# Fitting a nanobody to ribosomal protein bL9

How do you get a grip on a surface built largely of β strands, where oily side chains lie among polar and charged ones? Covering the oily groups is favorable, but any polar group that loses its water needs a new partner. That was the problem posed by large ribosomal subunit protein bL9 from Candidatus Omnitrophota. Every structure and binding effect we will meet was computed, and none was measured.

The target: MKIILVKDVEKLGSTGDELEVKDGYARNYLIPKKIAVQSTEGALRMLEKRRRGEERKAKKLKQEHEQLAEKIKATSCTISMEVGEEDRLFGSVTSEMIAESLCAEGVEIDKKKIILEEPIKALGVYNVEIRLHPEVKTQARIWVVKK

The starting nanobody: QVQLQESGGGLVQAGGSLRLSCAASGSIFSFTVAGWYRQAPGKEREFVAGIDGGDFGVYADSVKGRFTISRDNAKNTVYLQMNSLKPEDTAVYYCAVLNLENYGSFSFGSRRYDYWGQGTQVTVSS

The predicted pose of the binder on its target:
């Protein structure tokens, strides 16, 4: 019997693999346990329709992130910090503080999407990378100024 | 080579106003960030105001609400409108510009601007 795996199975195959197995194994274990479906013309058409639907959803999500990226690129924020000598901050500016500053400007993003290799420790103007999606990144302009 | 020329400084009574200008001359280039800095005698140079290409103005807390930065891209000029001046605003005011796209990010203390002006004296009397 030809089956299509809907779960990864060690030593048998990966999700989406079409395999030929003994009828008893398929009918009494793989199919009832929802590990596989019988490979029929109808099942193949349904899986292809599902795959195309998932691709359409992924493309729409990417486009939504591209729109947000343009809004972020047009946005500048100010963070006021206390400083010591030579414009060094007493603390640092973190991804959380940047996310909060962007939220105050009407841009809501998860702090985990902000790429900050090291905390900001000095006054300045910073183009901070934000990765909204594996294929969509942008920058926000962050002014760190003396309180 | 670009040169920056500040103008509009001078002597003014407390409560008065001045408008500083910073005009770029020489080879034409588009700057992304411009800033005004000031240095009083015996003190370190400090940030006053900054502006980016989107007309977003940023101010030090000591001047917020009294000073307004603006730019005229057609004239390649940056302005600082200073209102309600106080004696503690007395300093030499410098403008500076850079193309932030060439540097990515810029710490005020760790990198030089591409160009600095020579400075203009502002003196506020009581």
């Amino acid at each position: 019997m030809k089956i299509i795996l809907v779960k990864d199975v060690e030593k048998l195959g990966s999700t989406g693999d079409e395999l030929e197995v003994k009828d008893g194994y398929a009918r009494n274990y793989l199919i009832p346990k929802k590990i596989a479906v019988q490979s029929t013309e109808g099942a193949l058409r349904m899986l292809e329709k599902r795959r195309r639907g998932e691709e359409r959803k992924a493309k729409k999500l990417k486009q939504e992130h591209e729109q947000l990226a343009e809004k972020i690129k047009a946005t500048s924020c100010t963070i006021s910090m206390e400083v010591g000598e030579e414009d060094r901050l007493f603390g640092s500016v973190t991804s959380e503080m940047i996310a909060e500053s962007l939220c105050a400007e009407g841009v809501e993003i998860d702090k985990k999407k902000i790429i900050l290799e090291e905390p900001i420790k000095a006054l300045g103007v910073y183009n901070v990378e934000i990765r909204l999606h594996p294929e969509v990144k942008t920058q926000a302009r962050i002014w760190v100024v003396k309180k | 080579q670009v040169q920056l020329q500040e103008s509009g400084g001078g002597l003014v009574q407390a409560g008065g106003s001045l408008r500083l200008s910073c005009a770029a001359s020489g080879s034409i280039f588009s700057f992304t960030v411009a800033g005004w800095y000031r240095q009083a005698p015996g003190k370190e140079r400090e940030f006053v105001a900054g502006i980016d290409g989107g007309d977003f103005g940023v101010y030090a807390d000591s001047v917020k609400g009294r000073f307004t930065i603006s730019r005229d891209n057609a004239k390649n000029t940056v302005y600082l409108q200073m209102n309600s001046l106080k004696p503690e605003d007395t300093a030499v005011y410098y403008c500076a510009v850079l193309n932030l796209e060439n540097y990515g990010s810029f710490s005020f203390g760790s990198r030089r601007y591409d160009y600095w002006g020579q400075g203009t004296q502002v003196t506020v009397s009581s």

A script chose the edits, applying each set to the best design so far, which I will call the template. Numbering is sequential along each chain and follows no antibody scheme. Edited residues always belong to the binder.

## The CDR loops

The starting nanobody had no reliable placement on bL9, so I cannot tell you what its residues touched. The first design carried V33→T/L100→K, making CDR1 and CDR3 more polar. The modelled interface deteriorated, with no dependable contacts to explain why.

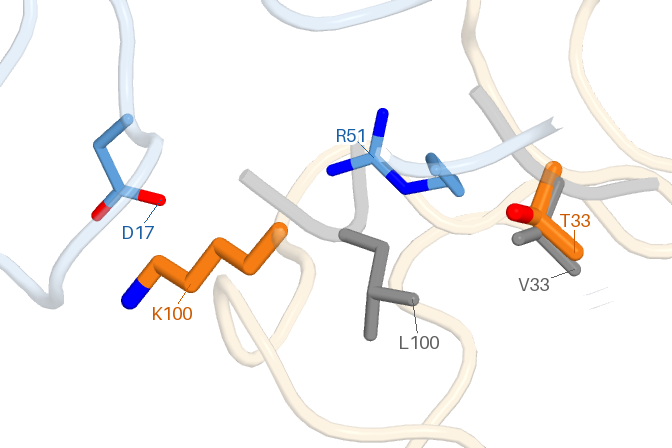
V33→T/L100→K near target D17 and R51, the old binder overlaid on the new pose, with old side chains gray, new ones orange and target residues blue. In every panel, a dashed line is a polar contact in that particular model; some don't hold up in repeat predictions, and the text doesn't count them.

D52→G/G104→E took an acid out of CDR2 and put one into CDR3. Again the modelled interface deteriorated, and the placement remained uncertain.

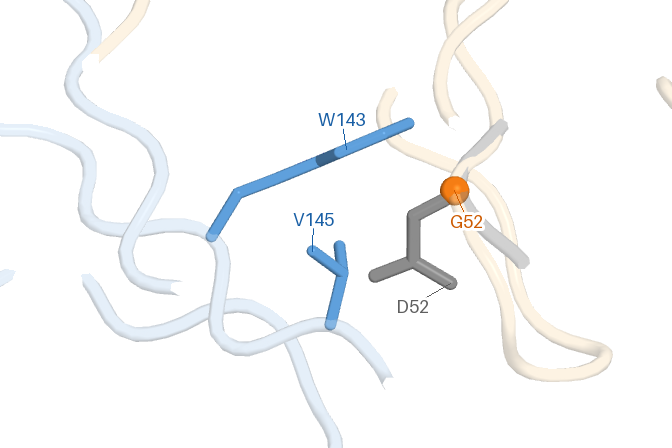
D52→G near target W143 and V145, the old binder overlaid on the new pose.

What about a positive charge in CDR3, G104→R? It left the modelled interface essentially unchanged, still without a trustworthy pose, and was not kept.

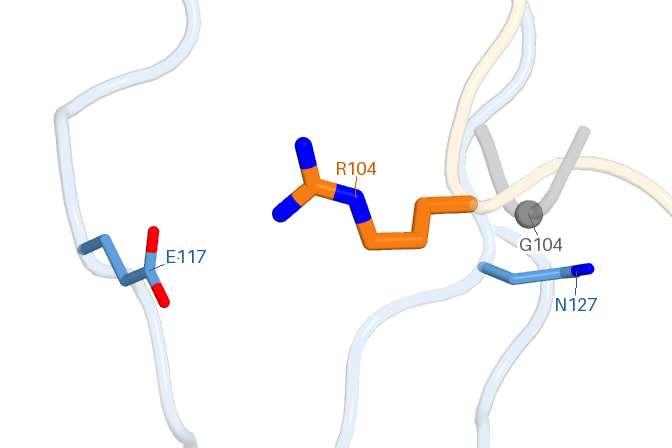
G104→R with target E117 and N127.

Next came V33→Q/I51→M/G53→D, across CDR1 and CDR2. The modelled interface deteriorated, and no single edit could be blamed.

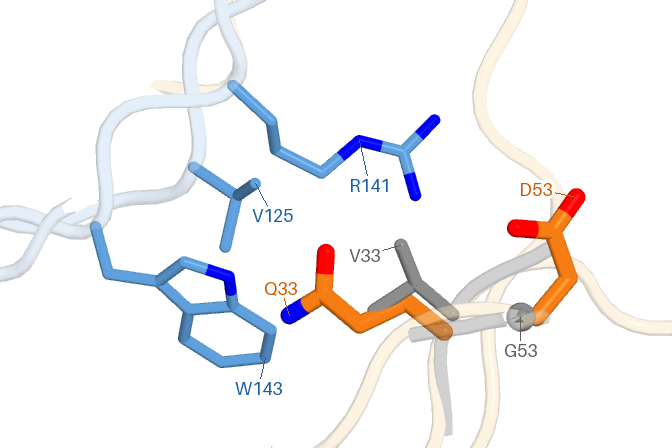
V33→Q/G53→D with target V125, R141 and W143.

F56→R traded a CDR2 ring for a long cation. The modelled interface held about level, its geometry still unresolved, and the template stayed.

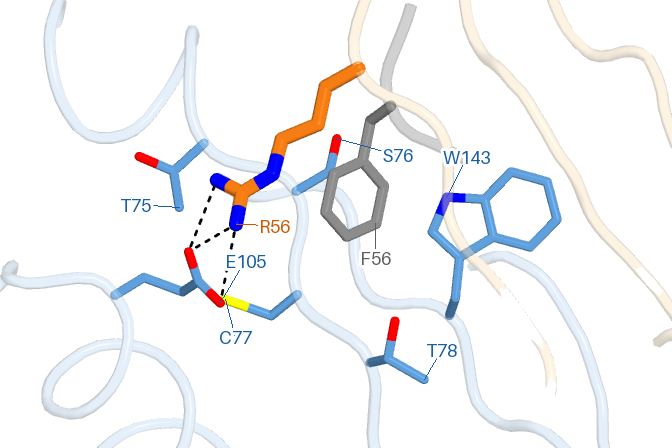
F56→R with target S76, C77, T78, E105 and W143.

A34→S/V58→D replaced small nonpolar side chains in CDR1 and CDR2 with a hydroxyl and an acid. The result was a deterioration, with no credible pose to interpret.

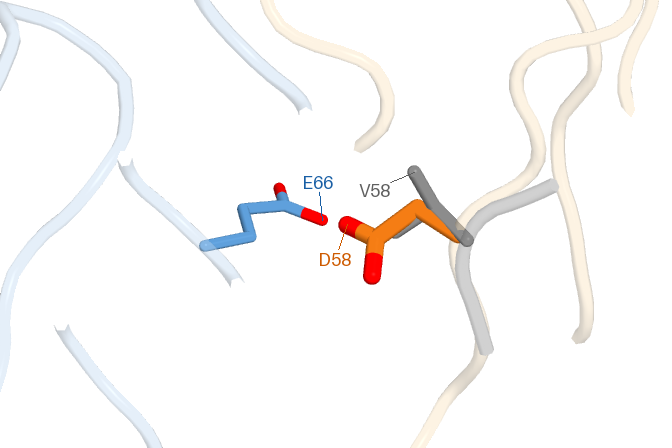
V58→D near target E66, the old binder overlaid on the new pose.

G50→K/F56→Y/G104→N gave side chains to glycines in CDR2 and CDR3 and added a hydroxyl to the ring at 56. Here too the modelled interface deteriorated, for reasons the uncertain structure could not reveal.

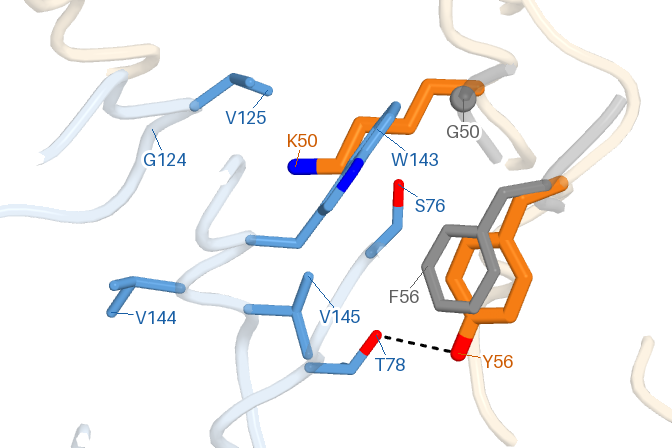
G50→K/F56→Y with target S76, T78, V125, W143 and V145.

## CDR3 and the strand around target V125

S105→G removed a small polar side chain from CDR3, still in the starting sequence. The modelled interface improved, and this design became the template. Now we had a pose to read, in which G105 only grazed target V125 and Y126. Such light contact hardly explained the gain. Perhaps glycine, with its wider range of backbone angles, let the loop settle against the strand.

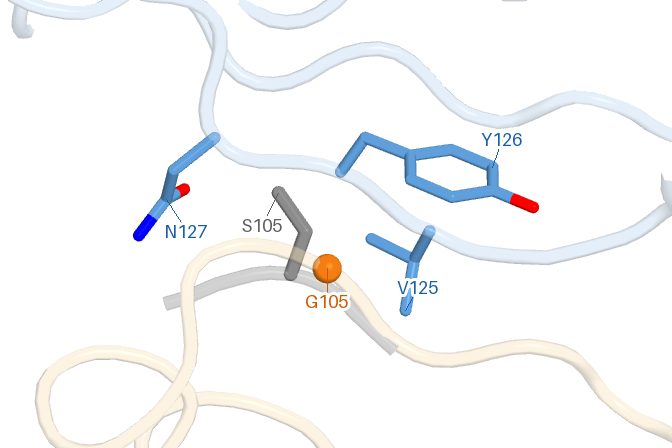
S105→G with target V125, Y126 and N127.

Next door, F106→Y altered a residue that rested against target V125 and shared a backbone hydrogen bond with it. The modelled interface scarcely changed, so F106 stayed. Tyrosine lost the packing but kept the hydrogen bond, suggesting that the main chain mattered more here than the ring's exact fit.

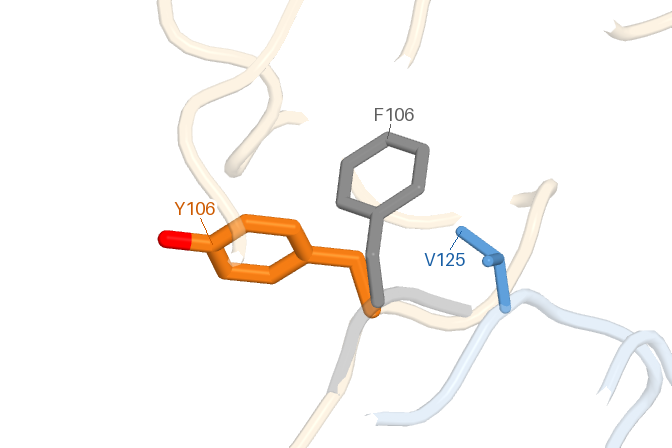
F106→Y with target V125.

## CDR2 and CDR3 across the sheet

D52→S/V58→I changed two CDR2 residues. D52 had hydrogen-bonded to target S76 and lain against R141, while V58 touched target W143. The modelled interface deteriorated sharply, and the binder could no longer be placed reliably. Losing an acid beside arginine may have hurt, as may extra bulk beside tryptophan, but the design could not separate them.

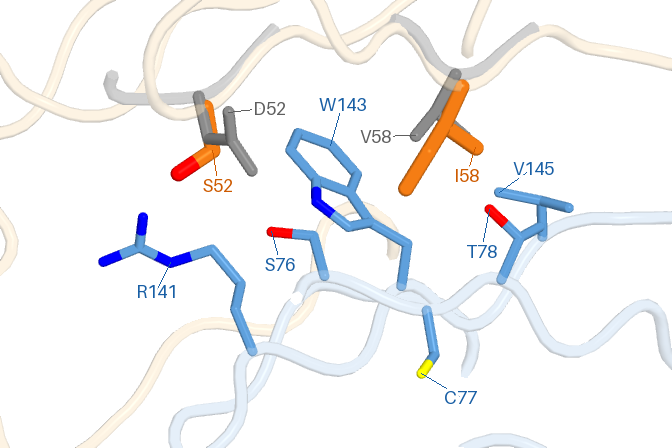
D52→S/V58→I overlaid on the earlier design's pose, with target S76, R141 and W143.

Now consider G53→D/L100→M/G104→R. In CDR2, G53 had just brushed target R141. In CDR3, L100 lay across target V125, Y126 and N127, and G104 paired its backbone with that of N127. The modelled interface improved, and all three edits entered the template.

D53 formed a salt bridge with target R141, and R104 formed one with target E117 while preserving the backbone pairing. M100 still covered target V125 and Y126, and its backbone bonded to N127. Elsewhere, binder F47 met target V145, and the backbones of binder D61 and Y103 bonded to target K146 and N127, respectively. Binder E44 no longer sat near the like charge of target E86, though binder F106 lost its packing.

Complementary charges were a plausible reason, but recall that G104→R alone had done nothing for the starting sequence, and G53→D had been part of a losing set. They may have needed a binder that was already seated.

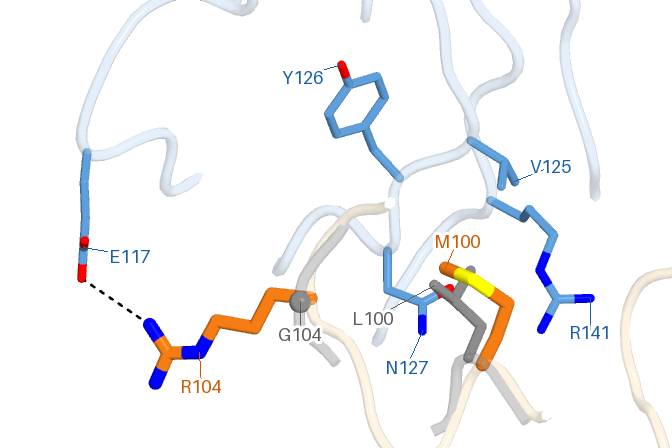
L100→M/G104→R with target E117, V125, Y126 and N127.

M100→P/F106→Y then changed that methionine, with its packing and its bond to target N127, along with the residue paired to target V125. The modelled interface deteriorated severely. P100 made no lasting contact, the binder shifted, and its backbone bonds from D61, Y103 and R104 vanished, although Y106 kept its own. Since F106→Y had been neutral earlier, proline was the likelier culprit: it lacks an amide hydrogen and constrains the chain.

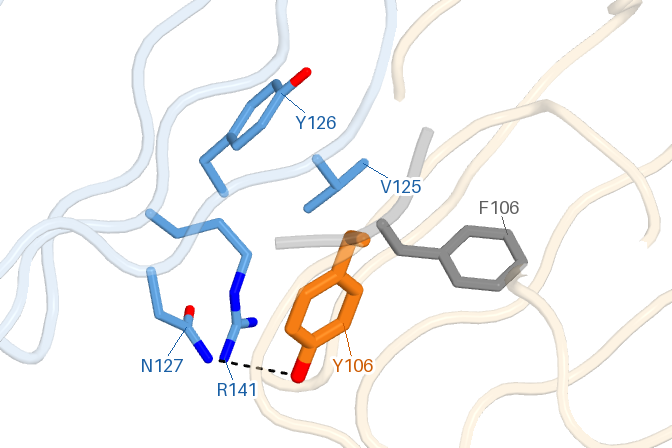
F106→Y with target V125, Y126, N127 and R141.

## CDR2 and the surface around target S76

In I51→L/F56→K, the outgoing isoleucine had only skimmed target W143, whereas the phenylalanine had nestled against S76, C77 and W143. The modelled interface deteriorated. L51 remained marginal, K56 found a salt bridge with target E105, and binder D52 gained a hydrogen bond to W143. Apparently these did not repay the lost ring packing.

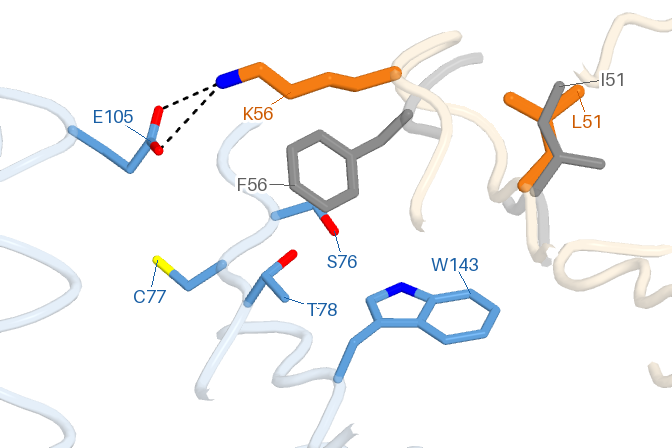
I51→L/F56→K with target S76, C77, E105 and W143.

F56→H, on its own, put a smaller, more polar ring on that same patch. This too made the modelled interface deteriorate. Histidine stayed against target S76 and hydrogen-bonded to T78, but let go of C77 and W143, which pointed to the value of phenylalanine's broad nonpolar face.

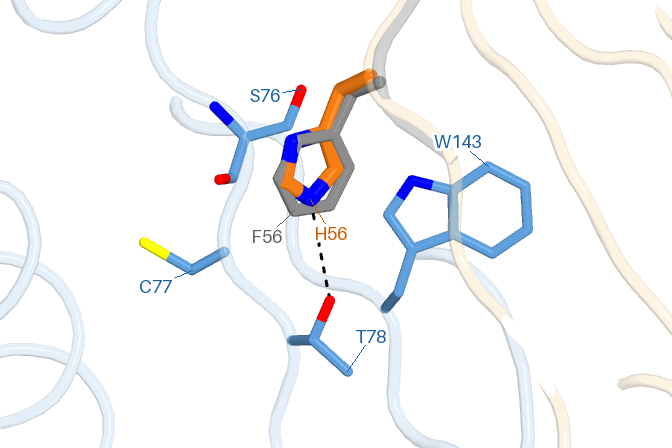
F56→H with target S76, C77, T78 and W143.

D53→E/F56→T lengthened the acid paired with target R141 and swapped the ring for a short, branched side chain. The modelled interface deteriorated. E53 kept the salt bridge and binder F106 regained its packing on target V125, but T56 reached only target S76, making the loss at 56 the more probable cause.

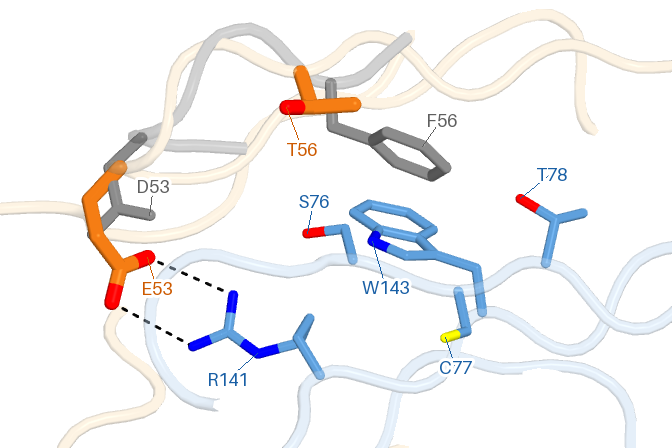
D53→E/F56→T with target S76, C77, R141 and W143.

I51→V/F56→Q trimmed the residue skimming target W143 and offered the ring's patch a flexible amide. Once more the modelled interface deteriorated. V51 still just reached W143, and Q56 hardly met target S76. Binder D52 gained a bond to W143 and F106 packed against target V125, while binder D61 lost its backbone bond. The missing ring was again the simplest explanation.

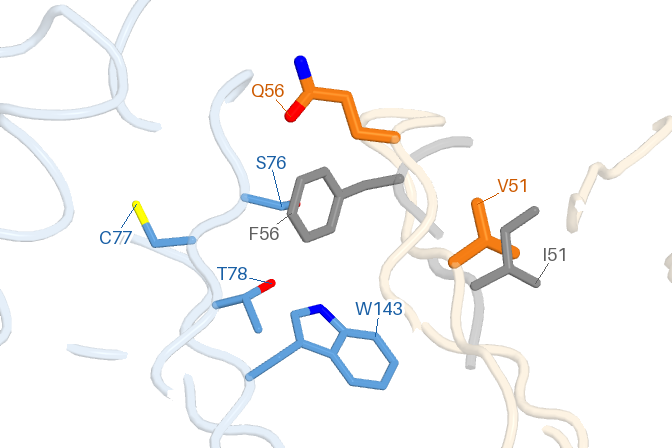
I51→V/F56→Q with target S76, C77, T78 and W143.

G54→N/Y103→A added a side chain at a CDR2 position with no consistent contact, and removed a CDR3 ring from a residue whose backbone bonded to target N127. The modelled interface improved, and both edits were kept. N54 hydrogen-bonded to the backbone of target K73 and A74 at the end of a helix, leaned on A74 and also bonded to S76. A103 preserved the bond to N127. Binder D52 gained packing and a hydrogen bond with target W143, while binder F47 left target V145 and binder D61 left target K146 and K147. The asparagine's network was a likely source of the gain, although neither edit was tested alone.

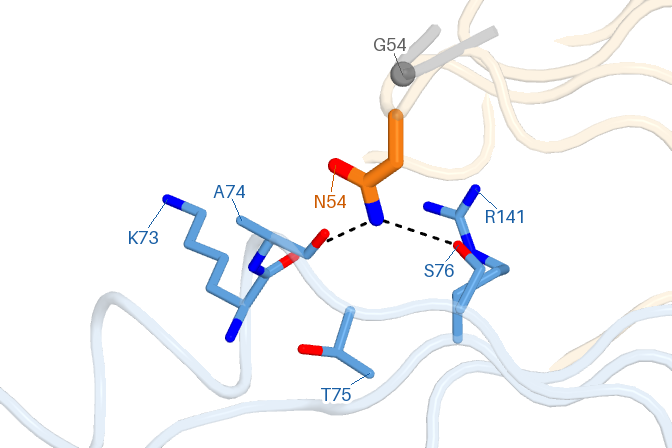
G54→N with target K73, A74, T75, S76 and R141.

## The whole interface

That last design was the best overall, carrying G53→D/G54→N/L100→M/Y103→A/G104→R/S105→G. Its modelled interface had improved greatly over the start, though the prediction was only moderately confident.

The final nanobody: QVQLQESGGGLVQAGGSLRLSCAASGSIFSFTVAGWYRQAPGKEREFVAGIDDNDFGVYADSVKGRFTISRDNAKNTVYLQMNSLKPEDTAVYYCAVLNMENARGFSFGSRRYDYWGQGTQVTVSS

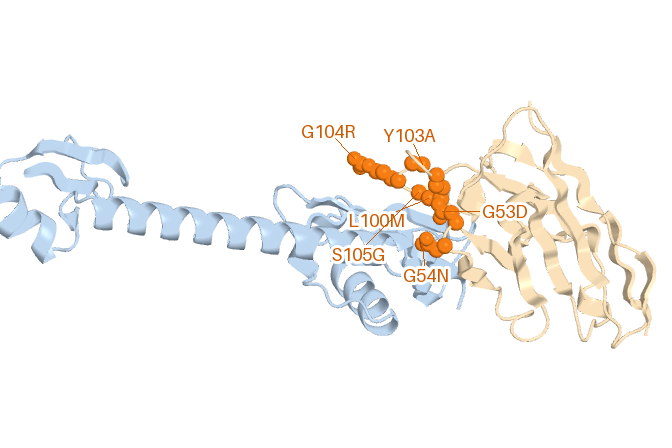
The final complex, with the target pale blue, the binder pale orange and side chains that differ from the start as orange spheres.

So what did this target want? In CDR3, the predictions favored a main chain able to hydrogen-bond along the target, with binder R104, F106 and F108 pairing with target N127, V125 and L123. They favored glycine at 105, and the best design had a flexible nonpolar side chain at 100. Binder V33, F47, F56, V58 and F108 made a hydrophobic cover around target W143. Nearby, the favored polar groups each had a partner: acids at 52 and 53 for target R141, an amide at 54 for the helix end, and arginine at 104 for target E117.

The predictions argued against proline at 100 and against dropping the acid at 52 while enlarging 58. And once the binder was seated, they consistently favored phenylalanine at 56 over the polar replacements tried, even those that brought a new hydrogen bond or salt bridge.